Tuning a minibinder against a bacterial N-acetyltransferase domain

The target is a bacterial N-acetyltransferase domain-containing protein.

Target sequence: MIIETERLVLRPWRDEDLEPFAALCGDPQVMRYFLKPLTLEETAALIGRAREKEAEDGFCFRPVERKEDGAFLGMVGLSRPQFPALVPFMPCVEIGWRLARYAWGEGYASEAAGGWLRFGFETLQLNEIVAFTTVTNTPSRKVMERLGMSHDPADDFDHPSVPEDHPLLRHVLYRLSRENWKAGRAERVSR

Starting binder sequence: SRQEIVEQLRELARGWKNPTEEQRETTEGFLAEIERAAREDAALFVKLAREFLFFLYMNGAIDYF

Folding the sequences together gives this model.
């Protein structure tokens, strides 16, 4: 399966994706809202796990390729997070993104995520998709809002993998129901 | 339940490809203490489970999205 948008192709992982993906995962600016950058070996392991989850679930995070020049821009997709039920919103399907710095500021995260939301709601018939990030990740929160997702402060949580005294501890949860996604899409079309 | 969480943590550990001997030993130590705490000490259980998840993440065993 391949998802296409106006400018992007959301496609399976290729062996040659490791080098550019490791470059962005090793970049402290890209990884500023995660506990640490990744090594090459850790990045390869991440790709391997994403491919395994896709085989099991039928979807996971995928490369984002720009149609114009074939550039690898990063990773966007849906996933079933596999951390323990230490938070009340599990189990869930999340949407997430991580783009290289050279791809920022062009609306690519929103565009790729929009393609994944369509796939999730129309093809997979999911009832809800969530996104979560640390409180301070304003750029990602703006993408979530642009996608029509909603935040309820009662859903705020401490990430179970982050130490209790760490600045990245507190997270926000955004939700988008299939019904709200359909309503938002129909309104945009009718205008 | 805490017992269900213990099994979820074991599944995460089993998914870790090619841990070093030291990483494997640390994992087994964590899981033994977590399992005991699940039966005996709820506060310690949560603390250890979170520390184990942090350990797995920092060593590249699990993803954080």
């Amino acid at each position: 399966m391949i998802i296409e948008t106006e400018r992007l192709v959301l496609r399976p992982w290729r062996d040659e994706d490791l080098e550019p993906f490791a470059a962005l995962c090793g970049d402290p600016q890209v990884m500023r809202y995660f506990l640490k950058p990744l090594t090459l070996e850790e990045t390869a392991a991440l790709i391997g796990r994403a491919r395994e989850k896709e085989a099991e679930d039928g979807f996971c995070f995928r490369p984002v390729e720009r149609k114009e020049d074939g550039a690898f821009l990063g990773m966007v997709g849906l996933s079933r997070p596999q951390f323990p039920a230490l938070v009340p919103f599990m189990p869930c399907v999340e949407i997430g993104w991580r783009l290289a710095r050279y791809a920022w500021g062009e609306g690519y995260a929103s565009e790729a995520a929009g393609g994944w939301l369509r796939f999730g709601f129309e093809t997979l018939q999911l009832n809800e998709i969530v996104a979560f990030t640390t409180v301070t990740n304003t750029p990602s929160r703006k993408v979530m809002e642009r996608l029509g997702m909603s935040h309820d402060p009662a859903d705020d949580f401490d990430h179970p993998s982050v130490p209790e005294d760490h600045p990245l501890l507190r997270h926000v949860l955004y939700r988008l129901s299939r019904e709200n996604w359909k309503a938002g899409r129909a309104e945009r079309v009718s205008r | 339940s805490r017992q269900e969480i213990v099994e979820q943590l074991r599944e995460l550990a089993r998914g870790w490809k090619n841990p070093t001997e030291e990483q494997r030993e640390t994992t087994e130590g964590f899981l033994a203490e977590i399992e005991r705490a699940a039966r005996e000490d709820a506060a310690l259980f949560v603390k250890l489970a979170r520390e184990f998840l942090f350990f797995l993440y920092m060593n590249g065993a699990i993803d954080y999205f």

Every structure here is predicted, and every outcome is computed from those predictions rather than measured.

Problem: What happens with K17R/D63R, which puts arginine at two loop positions of the binder?

Solution: The variant scores below the starting design and is dropped. Binder Lys17 and Asp63 form salt bridges with target Glu52 and Arg49, respectively, and both bridges disappear, as do the backbone hydrogen bonds from binder Gly60 and Ala61 to Arg49. The new Arg63 still lies against Arg49, so charge repulsion is plausible, though either mutation could be responsible.

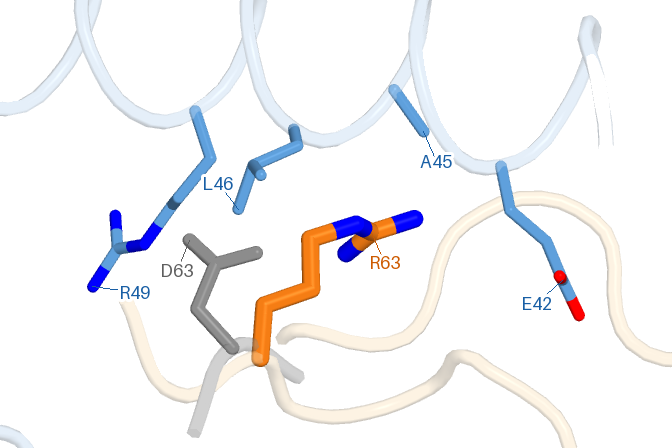
D63R near target Leu46 and Arg49, with the old side chain in gray, the new one in orange and target residues in blue. Dashes in these pictures mark polar contacts in a single prediction; some don't hold up in repeat predictions, and the text doesn't count them.

Problem: How does Y64F fare, removing a hydroxyl from the binder's C-terminal tail?

Solution: It scores about level with the start, which stays in place. Phe64 keeps the tyrosine's contacts with target Phe34, His159 and Val162. It loses a hydrogen bond to target His171 but adds contact with Leu35 and a backbone hydrogen bond to His159, so the hydroxyl appears dispensable.

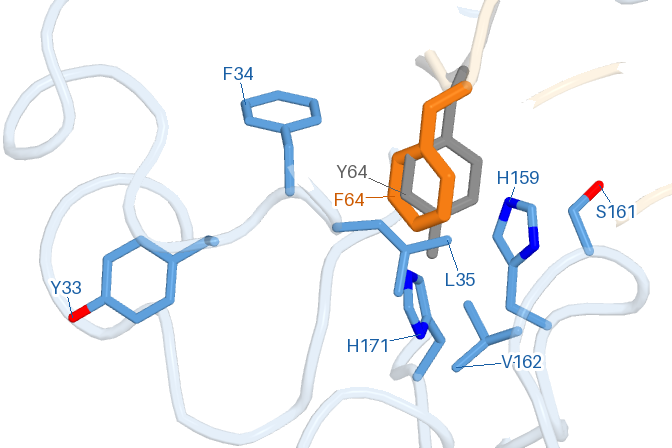
Y64F among target Phe34, Leu35, His159, Val162 and His171.

Problem: What comes of R50V/F65Y, in the binder's third helix and at its last residue?

Solution: The pair scores far below the start and is discarded. Originally, binder Arg50 hydrogen-bonds to the backbone of target His159 and Val162, while binder Phe65 rests against target Phe61 and Met75. The variant cannot be placed reliably on the target, so there are no new contacts to interpret, and the two effects cannot be separated.

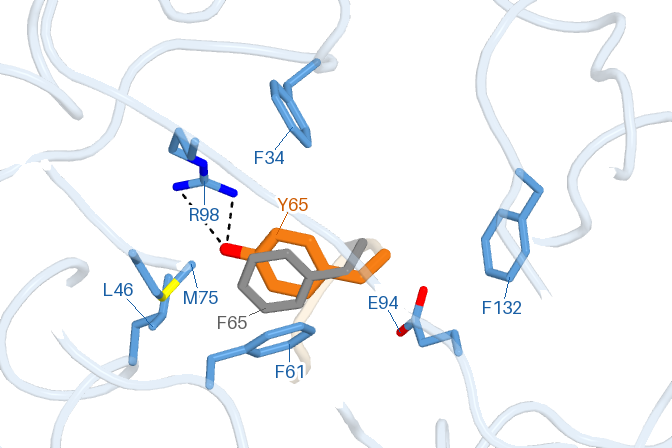
F65Y with target Phe61, Met75, Glu94 and Phe132.

Problem: Where does K17H/I62D land, changing the loop after the binder's first helix and its tail?

Solution: It scores roughly even with the start, and neither mutation is kept. Binder His17 replaces the salt bridge to target Glu52 with a hydrogen bond, which may be an adequate substitute. Binder Asp62, like the isoleucine before it, only grazes target Arg49, while binder Ala61 loses its backbone hydrogen bond to that arginine.

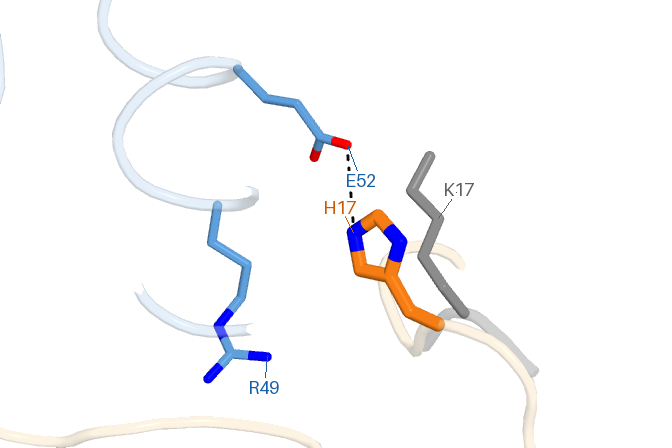
K17H beside target Arg49 and Glu52.

Problem: What does Q8Y do by placing an aromatic ring on the binder's first helix?

Solution: This variant scores below the start, so Gln8 stays. The glutamine touches target Pro84 and hydrogen-bonds to the backbone of Ala85; tyrosine also touches Pro84 but bonds to the backbone of Gln82. Binder Leu9 and Leu53 both lose contact with Pro84, with Leu53 picking up target Phe83 and Leu86. The larger ring may be disturbing how its neighbors fit this loop.

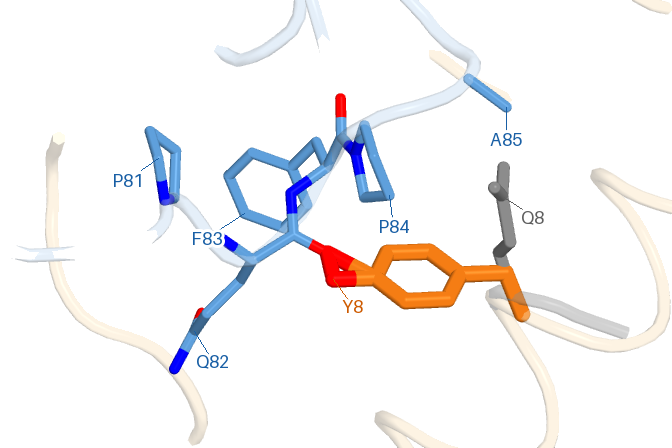
Q8Y beside target Gln82, Pro84 and Ala85.

Problem: How does the binder respond to M58D, near the end of its third helix?

Solution: It scores below the start, and the mutation is dropped. Met58 lies against target Leu35 and Lys36, whereas aspartate only brushes Lys36 and Glu42. Binder Ala61 also loses its hydrogen bond to target Arg49. Although binder Tyr57 and Tyr64 pick up contacts on the vacated patch, a short, charged group seems a poor replacement for methionine's long nonpolar chain.

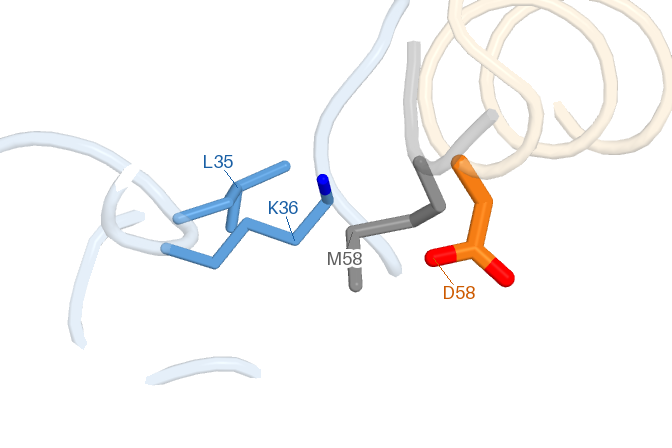
M58D next to target Leu35 and Lys36.

Problem: What about N59G/Y64F, pairing a glycine at the end of the binder's third helix with the phenylalanine seen earlier?

Solution: The pair scores on a par with the start and is not adopted. Binder Asn59 has only a marginal contact with target Glu42 to lose. Binder Phe64 again holds target Phe34, His159 and Val162, now with a backbone hydrogen bond to Arg98. Binder Met58 slips off target Leu35, with no evident net cost.

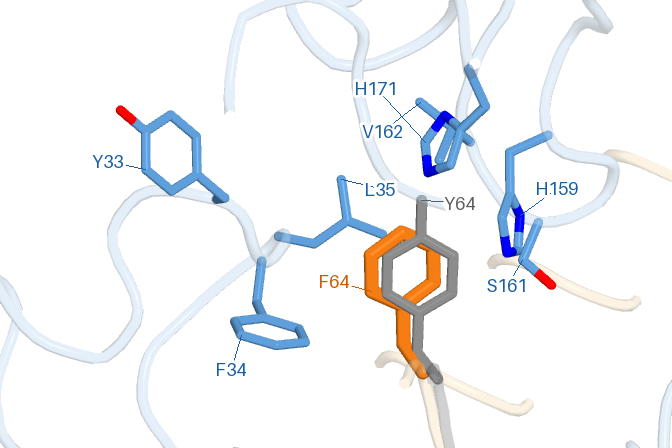
Y64F with target Phe34, His159, Val162 and His171.

Problem: What is the effect of F65H, which gives the binder's last residue a polar ring?

Solution: It scores above the start and becomes the best design so far. Phe65 contacts target Phe61 and Met75. His65 keeps Phe61, trades Met75 for Glu94 and Phe132, and hydrogen-bonds to Glu94, while its backbone bonds to target His159. This site mixes aromatic rings with an acid, and histidine probably suits it by offering both a flat face and a hydrogen bond donor.

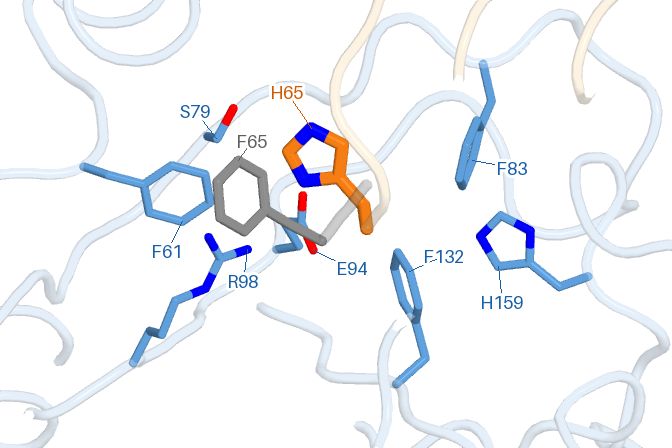
F65H among target Phe61, Glu94, Phe132 and His159.

Problem: With His65 carried forward, how does I62W fare in the binder's tail?

Solution: The variant scores far below the best design so far and is rejected. Ile62 only skims target Arg49 and Ser161, while tryptophan settles against Phe83. Binder Tyr64 loses its hydrogen bond to target His171, but Y64F suggests that bond matters little. The bulky ring may strain the tail, though the contacts do not explain so large a drop.

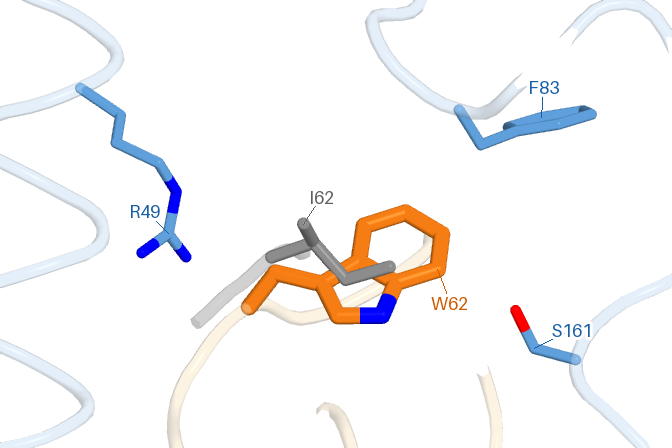
I62W with target Arg49, Phe83 and Ser161.

Problem: What follows from G60R, just past the binder's third helix?

Solution: It scores far below the best design so far, so Gly60 remains. Arginine keeps the backbone hydrogen bond to target Arg49 and adds packing and a salt bridge with target Glu42, so the contacts give no reason for the loss. One possibility is that this turn needs a backbone shape that glycine adopts more easily.

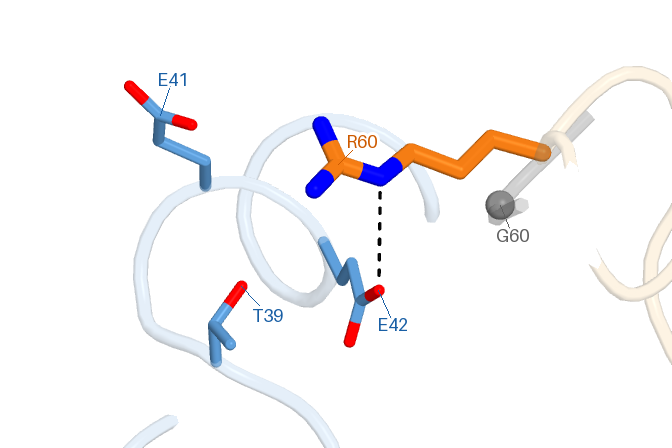
G60R near target Thr39, Glu41 and Glu42.

Problem: How does L12K, on the binder's first helix, compare?

Solution: Lysine scores below the best design so far and is not kept. Leu12 rests on target Gln82 and Pro84. Lys12 stays against Gln82 and hydrogen-bonds to its backbone but leaves Pro84, which suggests that covering the proline's nonpolar ring is worth more than the added polar contact.

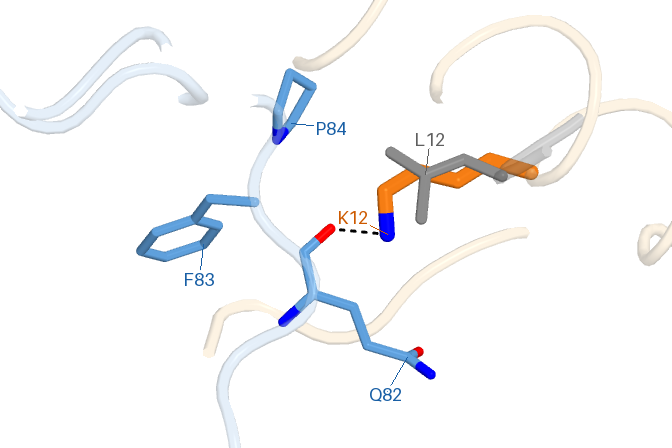
L12K beside target Gln82, Phe83 and Pro84.

Problem: What does I5P/F54I do, changing the binder's first and third helices together?

Solution: The combination scores far below the best design so far and is set aside. Binder Ile5 touches target Ala85 and Leu86, and proline retains only Ala85. Binder Phe54 spans target Leu35 and Pro163, while isoleucine leaves Leu35 for Ser161, Val162 and Pro163. Proline can disrupt a helix, making it a reasonable suspect, but neither mutation is tested alone.

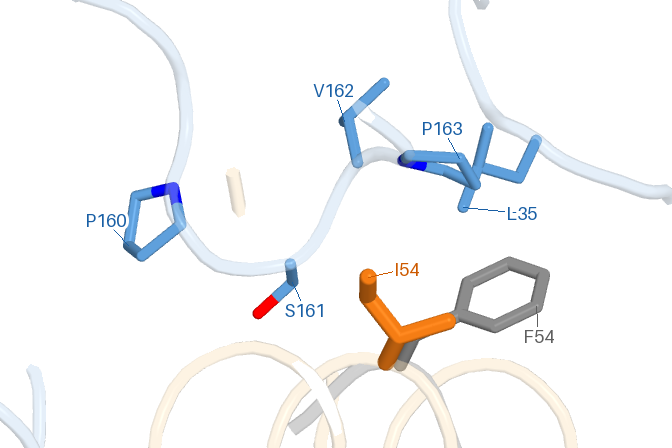
F54I with target Leu35, Ser161, Val162 and Pro163.

Problem: What happens with R50M, a long but uncharged replacement in the binder's third helix?

Solution: It scores far below the best design so far and is dropped. The prediction no longer settles on a trustworthy binding arrangement. Methionine might mimic arginine's packing against target Pro160, but its side chain cannot donate hydrogen bonds to the backbone of target His159 and Val162, which may be what anchors the helix.

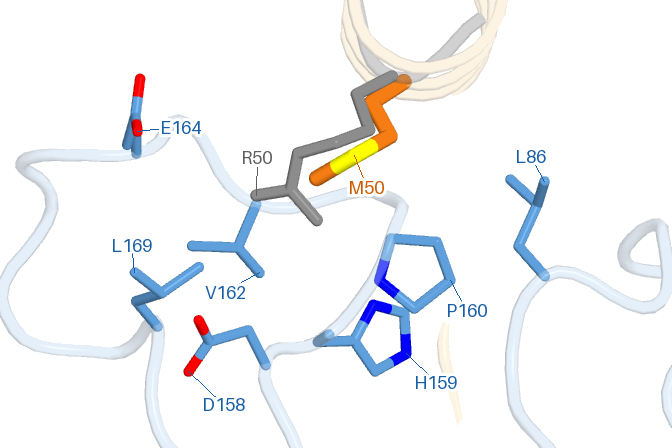
R50M near target His159, Pro160, Val162 and Glu164.

Problem: And R50E, which reverses the charge at that binder position?

Solution: This too scores far below the best design so far, leaving Arg50 in place. Again no dependable complex emerges. Glutamate cannot donate arginine's hydrogen bonds either, and target Asp158 and Glu164 may repel it. All three replacements tried here lack a side-chain donor, consistent with an anchoring role for arginine.

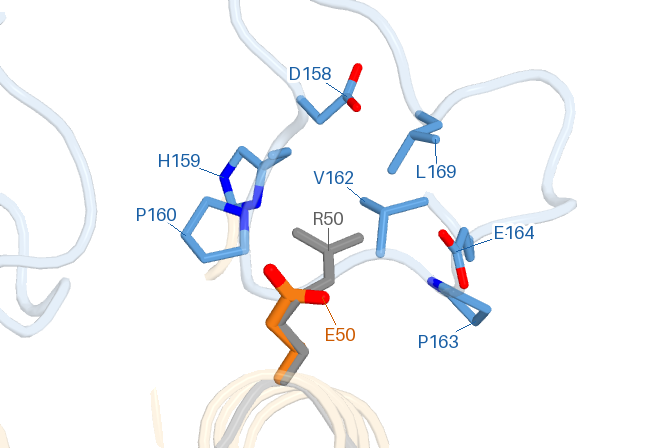
R50E near target Asp158, His159, Val162 and Glu164.

Problem: How does E25R/Y64P fare, altering the binder's second helix and its tail?

Solution: The variant scores above the best design so far, and both mutations are carried forward. Binder position 25 makes no lasting target contact with either residue. Binder Pro64 keeps target Phe34 and gains Leu38, giving up the tyrosine's contacts with Leu35, His159, Val162 and His171. Proline may stiffen the tail in a useful shape, or Arg25 may act through the binder's fold or charge; the credit cannot be divided.

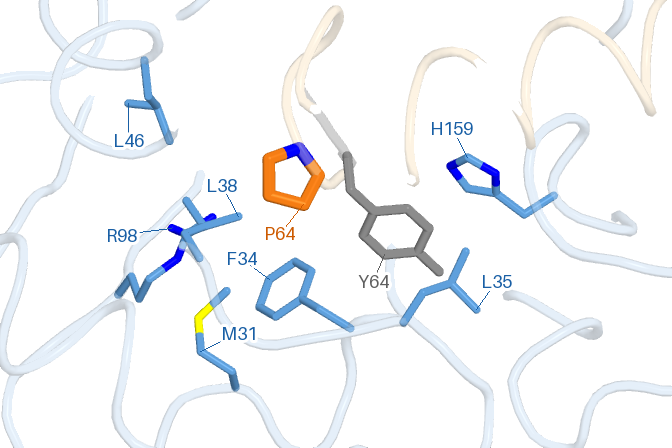
Y64P among target Phe34, Leu35, Leu38 and His159.

Problem: What comes of F54T, a small polar residue in the binder's third helix?

Solution: Threonine scores above the best design so far and is kept. Phe54 contacts target Leu35 and Pro163. Thr54 lets go of Leu35, retains Pro163 and hydrogen-bonds to the backbone of target Ser161, which binder Tyr57 now also touches. The hydroxyl probably helps by satisfying a backbone group, something neither phenylalanine nor isoleucine can do with its side chain.

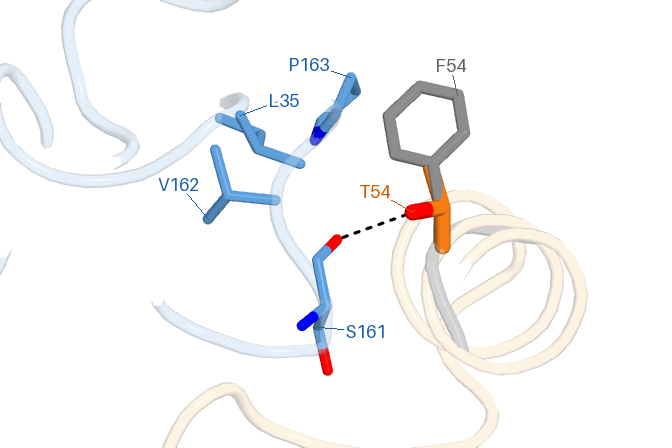
F54T beside target Leu35, Ser161 and Pro163.

Problem: Where does Q8K land, adding a positive charge to the binder's first helix?

Solution: It scores about the same as the best design so far, and Gln8 is retained. Lysine keeps the contact with target Pro84 but loses the hydrogen bond to the backbone of Ala85. That bond therefore seems optional, and disturbed packing looks the likelier explanation for Q8Y.

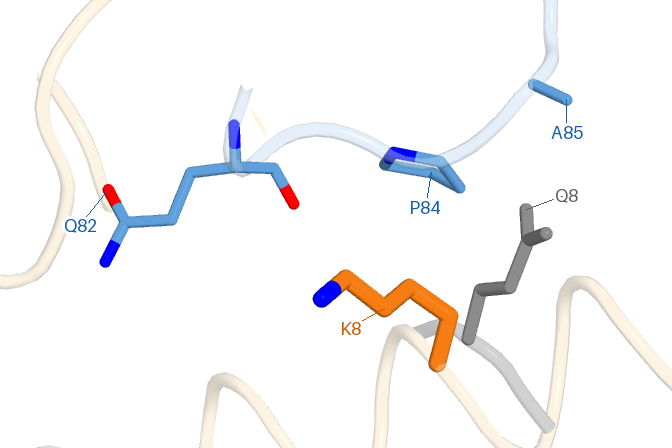
Q8K beside target Gln82, Pro84 and Ala85.

The overall best design carries E25R/F54T/Y64P/F65H. It scores far above the start, and its interface is predicted with confidence.

Final binder sequence: SRQEIVEQLRELARGWKNPTEEQRRTTEGFLAEIERAAREDAALFVKLAREFLTFLYMNGAIDPH

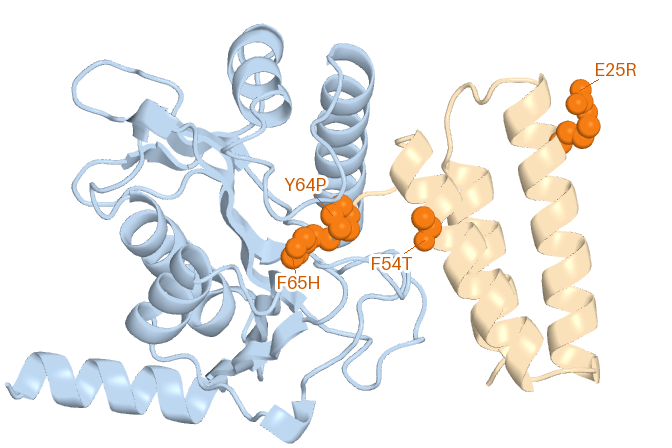
The whole final complex, with the target in pale blue, the binder in pale orange and the side chains that differ from the start as orange spheres.

The predictions favor a binder that offers hydrogen bonds to the backbone of the target loop around Pro160. Binder Arg50 appears central, bonding to target His159 and Val162 and, in the final model, forming a salt bridge with Glu164. A small hydroxyl-bearing residue at binder position 54 adds a bond to target Ser161. Nonpolar packing accompanies these bonds: binder Ile5, Leu9, Leu12 and Leu53 gather around target Pro84, while binder Tyr57 and Met58 cover target Leu35.

In the binder's tail, the favored arrangement has Gly60, Ala61 and an acidic Asp63 engaging target Arg49, and the polar ring of His65 meeting target Glu94 and Phe132. Binder Pro64 fits against target Phe34, though its gain is seen only alongside Arg25. Binder position 8 accepts glutamine or lysine, and position 17 appears to accept lysine or histidine as a partner for target Glu52.

On the binder, the predictions argue against replacing Arg50, putting lysine at position 12 or aspartate at 58, placing bulky aromatics at 8 or 62, and swapping Gly60 for arginine. Proline at 5 and arginine at 63 are also suspect, although each appears only in a pair. An added contact is not enough to improve predicted binding, and each side chain seems to need to suit both the target surface and the binder's own shape.